Nanobody against a DUF4160 domain-containing protein from Phycisphaerae

The nanobody covers a face of the target built from neighbouring strands and the loops beside them. Tyrosines, a phenylalanine and a few aliphatic side chains give this face its greasy patches, arginines and lysines give it positive charge, and a glycine-rich loop adds glutamates close to a lysine. The target is a DUF4160 domain-containing protein from Phycisphaerae. No experiment stands behind this page: the structures and the outcomes alike are computed.

Target sequence: MPVVFRVGSLVFYFYSNEGNEPPHIHVRKGKGENESVGKWWLADGSSVFAEGFTNAELRTIRSTVLTRRQELIDAWNTHFSN

Starting nanobody: QVQLVESGGGVVQPGRSLRLSCAASGSTFYLDEMGWYRQAPGKQRELVASIYGSRRYKNYADSVKGRFTISRDNSKNTMYLQMNSLKPEDTAVYYCYAVYDLSDDPLYVDLETYWGQGTQVTVSS

Backbone model:
């Protein structure tokens, strides 16, 4: 299952076939033309890119990534180690 | 159903250029990402370049930055890889890929990756 967890309408997920990139998490809100989408590095919570999110949502995402960083890294290692 | 067709590979001398194309057809699903992987004999498949659905965000392997440019023509559902200043180390089979989300539920993600057949790029004198 590619979804790791949800915070309200924010969906945190991994791709199934990520390459040799450092650990990261994708975040989406909605689908289609009005979606918000982005990618964050798990090492420091910095964004790779972020499109369509409000400033409040960006703060929520960064806070969530940093607060749950070890959980997300463990999930990454489990998802891509097999 | 989803079909990805690469073209533009070939044999060239070092320092020359090639342009790869990848035409996608057969899908009404949400397109999340497109890109290129390559695989040289005896090596693992490696990401070369990717372009996110919004077309604002592009990612390149360090080994190709400044030489390769990925682009997408949304009206033709076609992606391109412009490869300049080619080196023998760029010799590989190049595969285009596309990641579609098969779920229309905004709270779910059901990603499926589709691959092209591959196109050979050979850089040799």
């Amino acid at each position: 299952m590619p979804v790791v967890f949800r915070v309200g309408s924010l969906v945190f997920y991994f791709y199934s076939n990520e390459g040799n990139e450092p650990p990261h998490i994708h975040v989406r809100k909605g689908k289609g033309e009005n979606e918000s989408v982005g990618k964050w590095w798990l090492a420091d919570g910095s964004s790779v890119f972020a499109e369509g999110f409000t400033n409040a949502e960006l703060r929520t995402i960064r806070s969530t990534v940093l607060t749950r960083r070890q959980e997300l890294i463990d999930a990454w290692n489990t998802h891509f180690s097999n | 159903q989803v079909q990805l067709v690469e073209s533009g590979g070939g044999v060239v001398q070092p320092g020359r250029s090639l342009r790869l194309s990848c035409a996608a057809s057969g899908s009404t699903f949400y397109l999340d990402e497109m890109g290129w992987y390559r695989q040289a004999p005896g090596k693992q498949r490696e990401l070369v370049a990717s372009i996110y659905g919004s077309r604002r965000y592009k990612n390149y392997a360090d080994s190709v930055k400044g030489r390769f440019t990925i682009s997408r023509d949304n009206s033709k559902n076609t992606m391109y890889l412009q490869m300049n200043s080619l080196k023998p180390e760029d010799t590989a089979v190049y595969y285009c890929y596309a990641v579609y989300d098969l779920s229309d539920d905004p709270l779910y993600v059901d990603l499926e990756t589709y691959w092209g057949q591959g196109t050979q790029v050979t850089v040799s004198s």

Numbering runs sequentially along each chain, so it is not a standard antibody scheme. Residues of the target are always called target residues; all others belong to the binder. In the starting model, CDR1 sits over target Y15 and the loop holding target G32 and E35, CDR2 reaches target F49 and E51, and CDR3 runs past target V3, Y13, R28 and K31. Each round applies its replacements to the running best, which at first is the starting design.

Round 1. The replacements are E33D in CDR1 and D110V in CDR3. E33 packs against target Y15 with its negative charge near that of target E18, while D110 has no steady target contact. Computed binding stays level, and the running best is kept. D33 still lies on target Y15 and still faces target E18, and V110 touches nothing steadily. The shorter acid keeps the same charge, which probably explains the small effect.

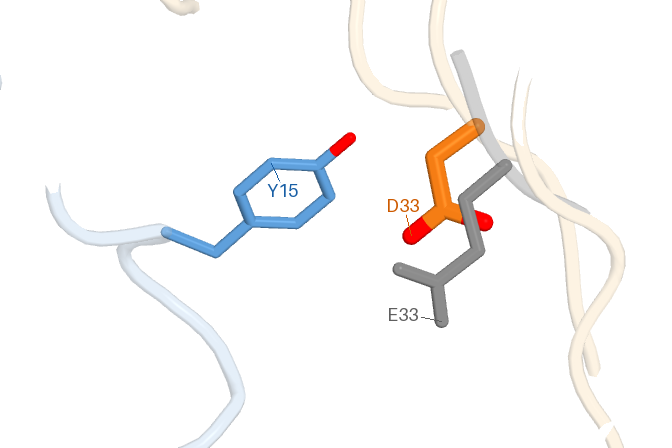
E33D beside target Y15, with the old side chain in gray, the new one in orange and the target in blue. Only one of the repeated predictions is pictured each time, with dashes for its possible hydrogen bonds; the description keeps to bonds found in a majority of the models.

Round 2. The replacement is V99T in CDR3, at a position with no steady target contact. The variant performs on a par with the running best in silico, so nothing is carried forward. T99 makes no steady contact either. Valine and threonine are close in size, so little change is unsurprising.

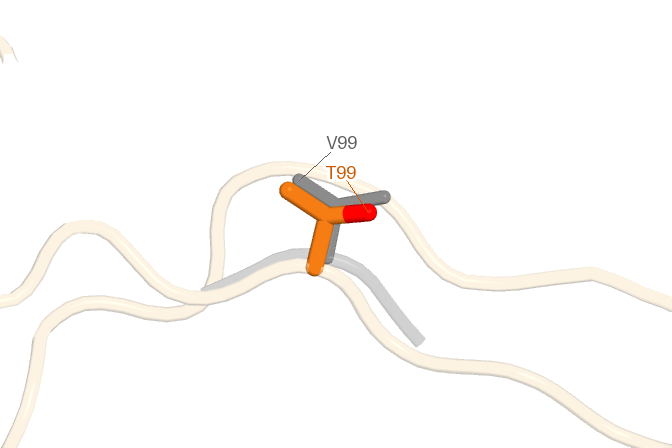
V99T in CDR3, with no target residue close enough to be drawn.

Round 3. The replacement is L111F, late in CDR3, where L111 packs on target Y13 and Y15. The modelled interface deteriorates severely, and the running best stays. F111 has no reliable placement against the target. Both side chains are greasy, so the likelier problem is the bulk of the ring.

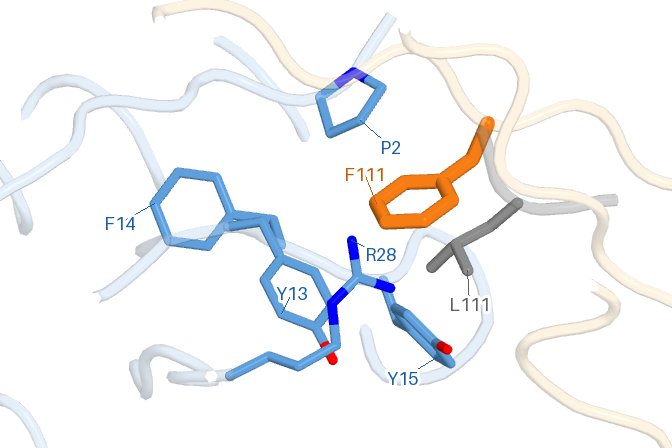
L111F among target P2, Y13, F14, Y15 and R28.

Round 4. The replacements are D32S in CDR1 and Y108R in CDR3. D32 hydrogen-bonds to and packs on target Y15 and forms a salt bridge with target R28; Y108 gives a backbone hydrogen bond to target K31. Taken together, they leave predicted binding about where it was, and the running best does not change. S32 has only a faint contact with target Y15. R108 bonds through its backbone to target R28 and K31, but its charge sits near the like charge of target R6. Gains and losses may cancel, though the pair cannot show how.

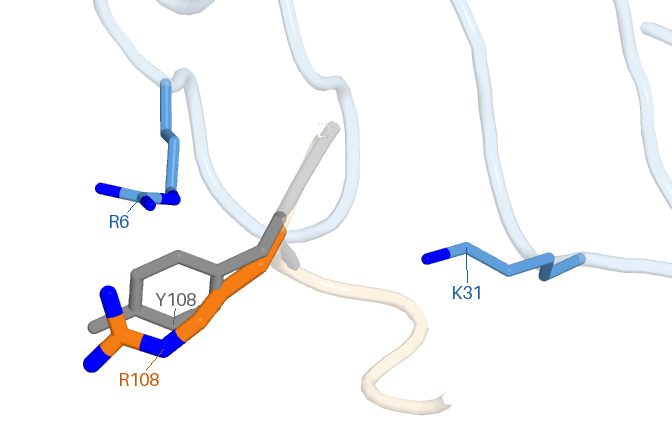
Y108R near target R6 and K31.

Round 5. The replacements are D101Y and V109I, both in CDR3. D101 forms salt bridges with target R28 and K31, and V109 packs on target V3 and Y13. The variant underperforms the running best in silico and is dropped. Neither new side chain is placed with confidence. Tyrosine cannot replace the negative charge facing two basic target residues, a plausible cause, but this round alone does not separate the two changes.

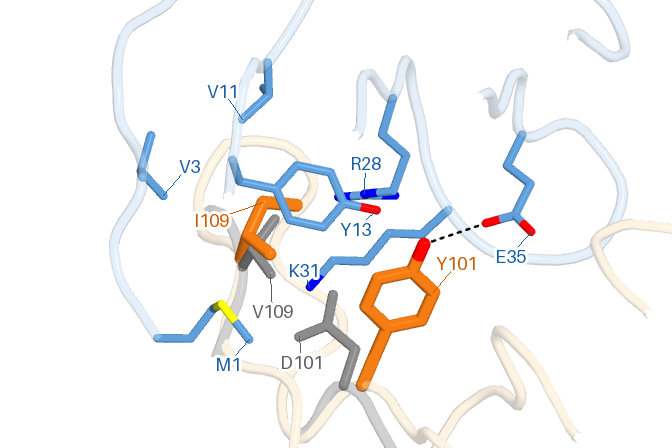
D101Y and V109I, with target V3, Y13, R28 and K31 among the residues drawn.

Round 6. The replacement is Y30W in CDR1. Y30 packs on target G32 and E35 and hydrogen-bonds to target E35. No real change in binding is predicted, and the running best remains in place. W30 packs on target K31 and G32 instead. The broad aromatic surface may make up for the lost hydrogen bond.

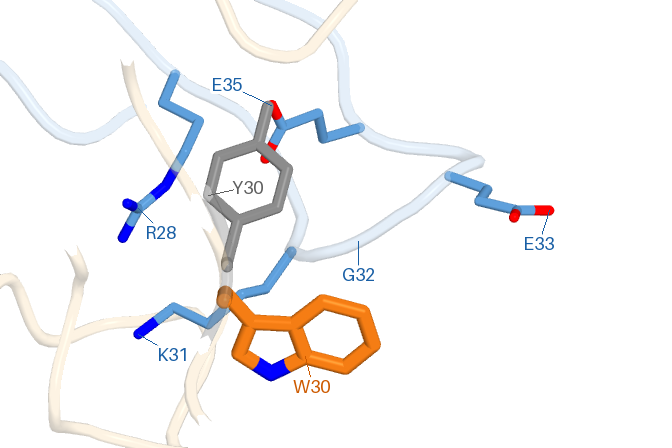
Y30W over the target loop with K31, G32, E33 and E35, near target R28.

Round 7. The replacement is V109I, alone this time, at the CDR3 position that packs on target V3 and Y13. Computed binding neither rises nor falls noticeably, so the running best stands. I109 packs on target V11, Y13 and R28. The two side chains are similarly greasy and close in size. Since this change alone costs little, the drop in round 5 points towards D101Y.

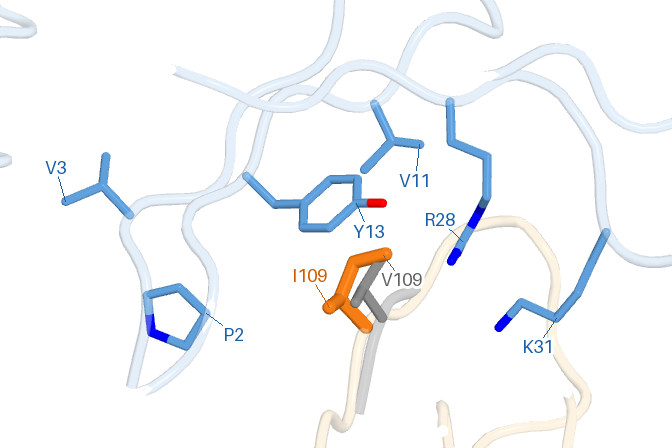
V109I near target V3, V11, Y13 and R28.

Round 8. The replacements are R56V in CDR2 and V109Y in CDR3. R56 only grazes target E51, while V109 packs on target V3 and Y13. The pair is predicted to weaken binding greatly, and the running best is retained. Neither new residue has a dependable position in the model. Tyrosine is much larger than the valine or isoleucine accepted at 109, so crowding is a fair suspicion, but R56V cannot be cleared.

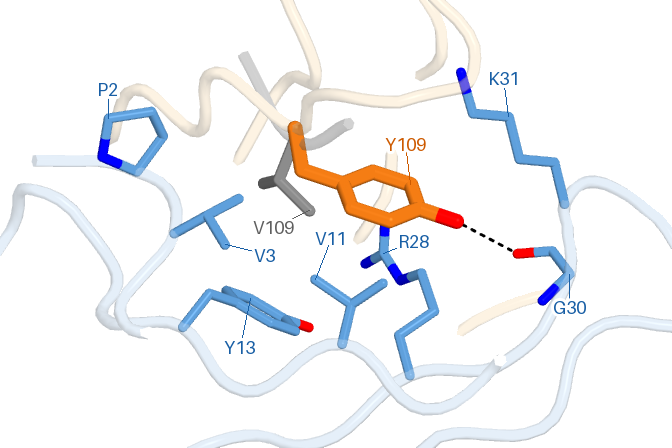
V109Y near target V3, V11, Y13 and R28.

Round 9. The replacements are F29G in CDR1 and Y108E in CDR3. F29 has no steady target contact; Y108 supplies a backbone hydrogen bond to target K31. This variant outperforms the running best in silico and takes its place. E108 forms a salt bridge with target R6 and bonds through its backbone to target R28 and K31, and P106 gains a backbone hydrogen bond to target R28. Opposite charges at 108 and target R6 probably help, whereas the arginine of round 4 met a like charge there. G29 touches nothing steadily, but its share remains unknown.

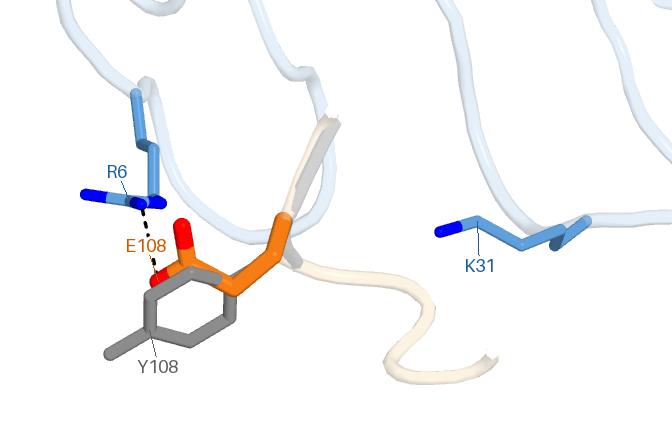
Y108E facing target R6 and K31.

Round 10. The replacements are Y30G in CDR1 and P106S in CDR3. In the running best, Y30 packs on target K31 and G32, while P106 packs on target G30 and makes a backbone hydrogen bond to target R28. Computed binding goes down sharply, and the running best holds. Neither G30 nor S106 is placed reliably. Glycine has no side chain with which to cover the target loop, but the proline change may matter as much.

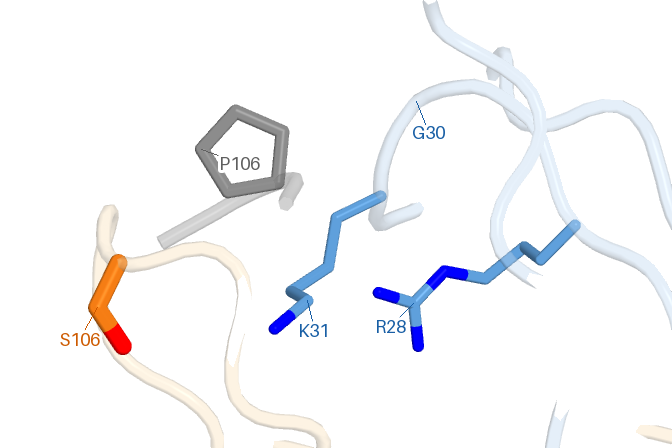
P106S laid onto the earlier design's pose, near target R28, G30 and K31.

Round 11. The replacement is E33A in CDR1, where E33 packs on target Y15. The modelled interface improves, and the variant becomes the running best. A33 still packs on target Y15. Around it, D32 regains its salt bridge with target R28 and Y52 hydrogen-bonds to target E18, while P106 and E108 lose their backbone bonds to target R28. Removing a negative charge near target E18 may ease repulsion; E33D in round 1 kept that charge and brought no gain.

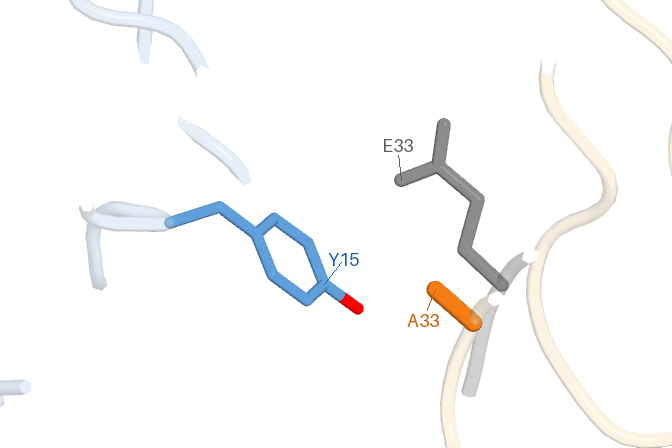
E33A beside target Y15.

Round 12. The replacement is M34S in CDR1, at a position with no steady target contact. The variant is predicted to strengthen binding and becomes the running best. S34 does not touch the target steadily either, and the one listed shift is a loss, of packing between T113 and target N17. The contacts do not explain this gain.

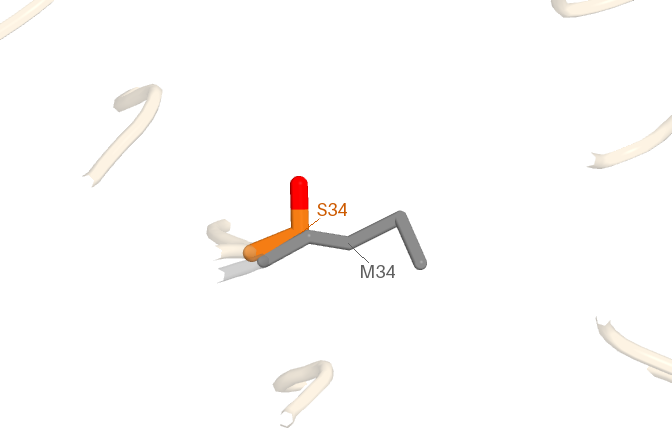
M34S in CDR1, with no target residue close enough to be drawn.

Round 13. The replacements are D32A in CDR1 and V99I in CDR3. D32 packs on and hydrogen-bonds to target Y15, pairs with target R28 and lies near the like charge of target E35; V99 packs on target Y15. Predicted binding weakens, and the running best is unchanged. A32 and I99 both still pack on target Y15, but the hydrogen bond and salt bridge at 32 are gone. Alanine's lack of a polar group is the likelier cause, though V99I is not tested alone.

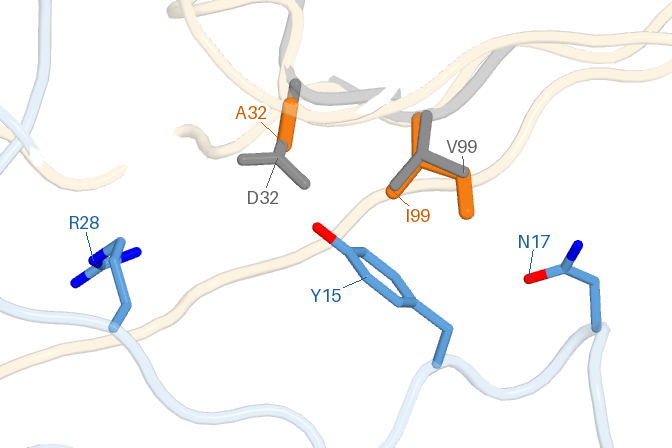
D32A and V99I near target Y15, N17 and R28.

Round 14. The replacement is L102Y in CDR3, at a position with no steady target contact. In silico the variant merely matches the running best, which therefore stays. Y102 finds no steady contact, although T113 again packs on target N17. A side chain that does not meet the target has little direct influence here.

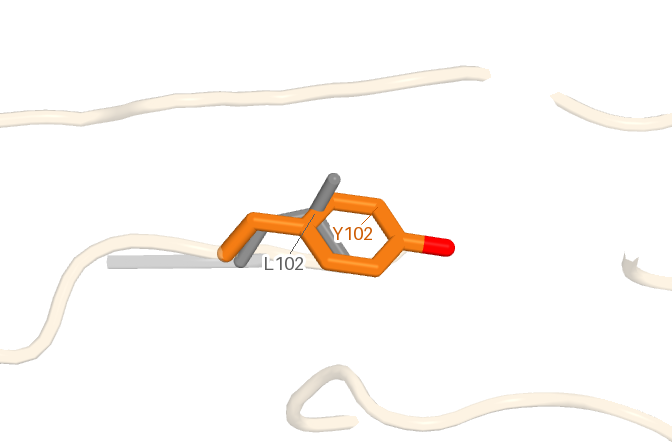
L102Y in CDR3, with no target residue close enough to be drawn.

Round 15. The replacement is S54G in CDR2. The side chain of S54 hydrogen-bonds to the backbone of target G32, its own backbone bonds to target E35, and it packs on target E35. Computed binding barely moves, and the running best is kept. G54 retains the backbone bond to target E35, and R55 now bonds to the backbone of target N34. These contacts may cover for the missing hydroxyl.

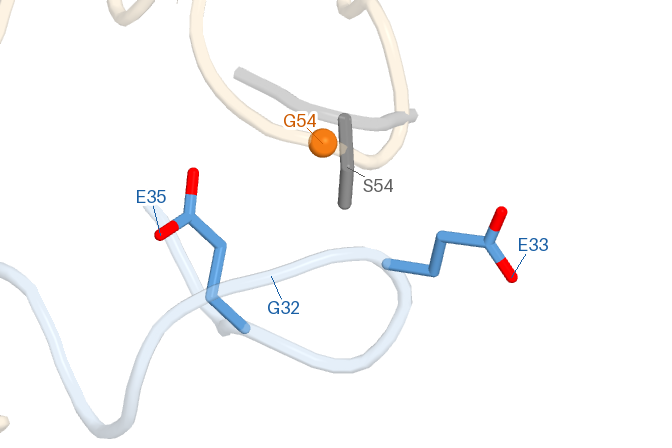
S54G at the target loop with G32, E33 and E35.

Round 16. The replacement is Y52K in CDR2. Y52 packs on target Y15, H26 and F49 and hydrogen-bonds to target E18. The modelled interface comes out about equal, so the running best stands. K52 forms a salt bridge with target E18 and still packs on target Y15 and H26, but loses target F49 and sits near the like charge of target K39. The new charge pair probably offsets those costs.

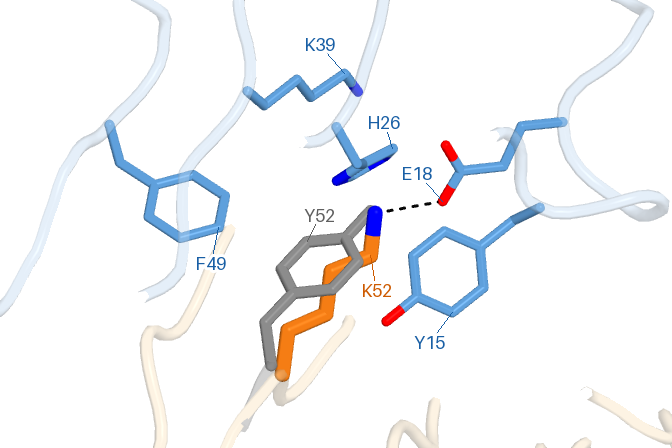
Y52K among target Y15, E18, H26, K39 and F49.

Round 17. The replacements are Y30R and D32S, both in CDR1. Y30 now only brushes target E35; D32 hydrogen-bonds to and packs on target Y15, pairs with target R28 and lies near target E35. Together they outperform the running best in silico and become the new one. R30 packs on target G32, S32 keeps a hydrogen bond to target Y15, and S54 gains contacts with target E33. A less negative CDR1 may suit the glutamates of this loop, but the pair does not show which change matters more.

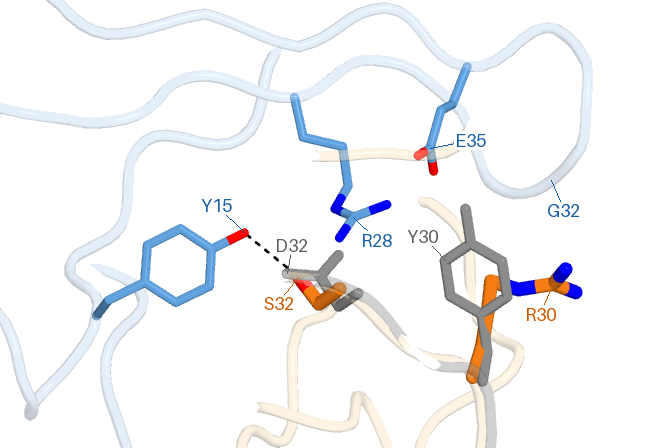
Y30R and D32S near target Y15, R28, G32 and E35.

Round 18. The replacement is D101E in CDR3, where D101 holds salt bridges with target R28 and K31. Predicted binding is essentially unchanged, and the running best remains. E101 keeps both salt bridges and also packs on target K31. Preserving the negative charge is the likely reason so little changes.

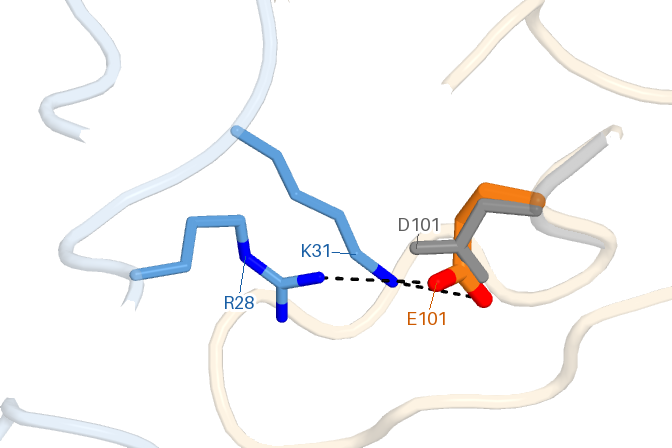
D101E facing target R28 and K31.

Round 19. The replacements are Y52A in CDR2 and D101T in CDR3. Y52 packs on target Y15, E18, H26 and F49 and hydrogen-bonds to target E18; D101 pairs with target R28 and K31. Computed binding falls steeply, and the running best is not replaced. Neither new residue is placed with confidence. Alanine is too small to cover the same surface and threonine carries no charge, so either loss could contribute.

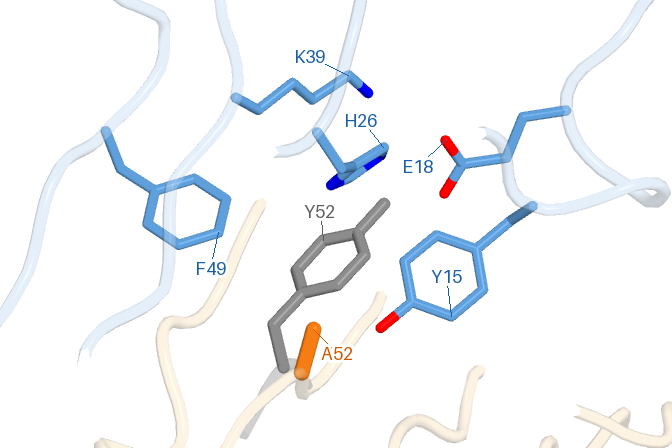
Y52A laid onto the earlier design's pose, near target Y15, E18, H26, K39 and F49.

The overall best is the design from round 17, which carries F29G, Y30R, D32S, E33A, M34S and Y108E. It is predicted to bind far better than the starting design, with a confidently modelled interface.

Final nanobody: QVQLVESGGGVVQPGRSLRLSCAASGSTGRLSASGWYRQAPGKQRELVASIYGSRRYKNYADSVKGRFTISRDNSKNTMYLQMNSLKPEDTAVYYCYAVYDLSDDPLEVDLETYWGQGTQVTVSS

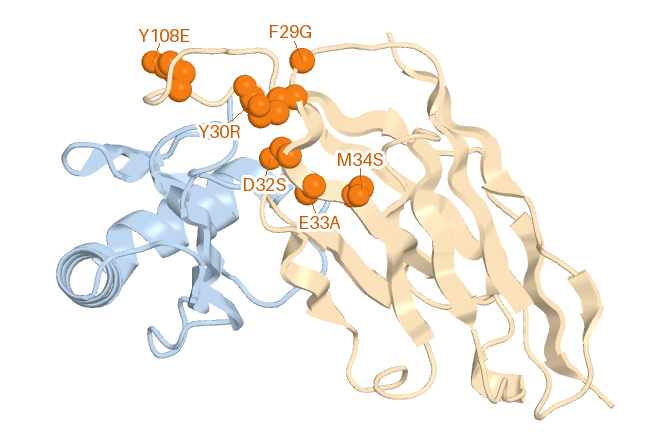
The whole final complex, with the target in pale blue, the binder in pale orange and the side chains that differ from the start as orange spheres.

What this target wants from a binder, as far as the predictions go, is negative charge from CDR3 and little of it from CDR1. At 101, they favor an acid facing target R28 and K31: aspartate and glutamate do equally well, while tyrosine and threonine appear only in losing pairs. At 108, glutamate opposite target R6 is favored over arginine, with the caveat that each came with a partner. The greasy strip at target Y13 and Y15 favors leucine at 111, not phenylalanine, and valine or isoleucine at 109; tyrosine at 109 is a doubtful choice.

In CDR1, the predictions favor a small, uncharged residue at 33, against target Y15. Position 32 appears to accept serine in place of aspartate, with alanine less promising. Position 30 takes tyrosine or tryptophan equally, and arginine is part of a winning pair; glycine is best avoided, though its one trial is clouded by P106S. Serine at 34 is favored without a contact to explain it. In CDR2, position 52 favors a side chain long enough to reach target E18, either tyrosine or lysine, and alanine looks risky, while 54 tolerates glycine. Backbone hydrogen bonds from S103, D105 and E108 to target K31 also hold the final model together, so changes that might reshape CDR3 call for caution.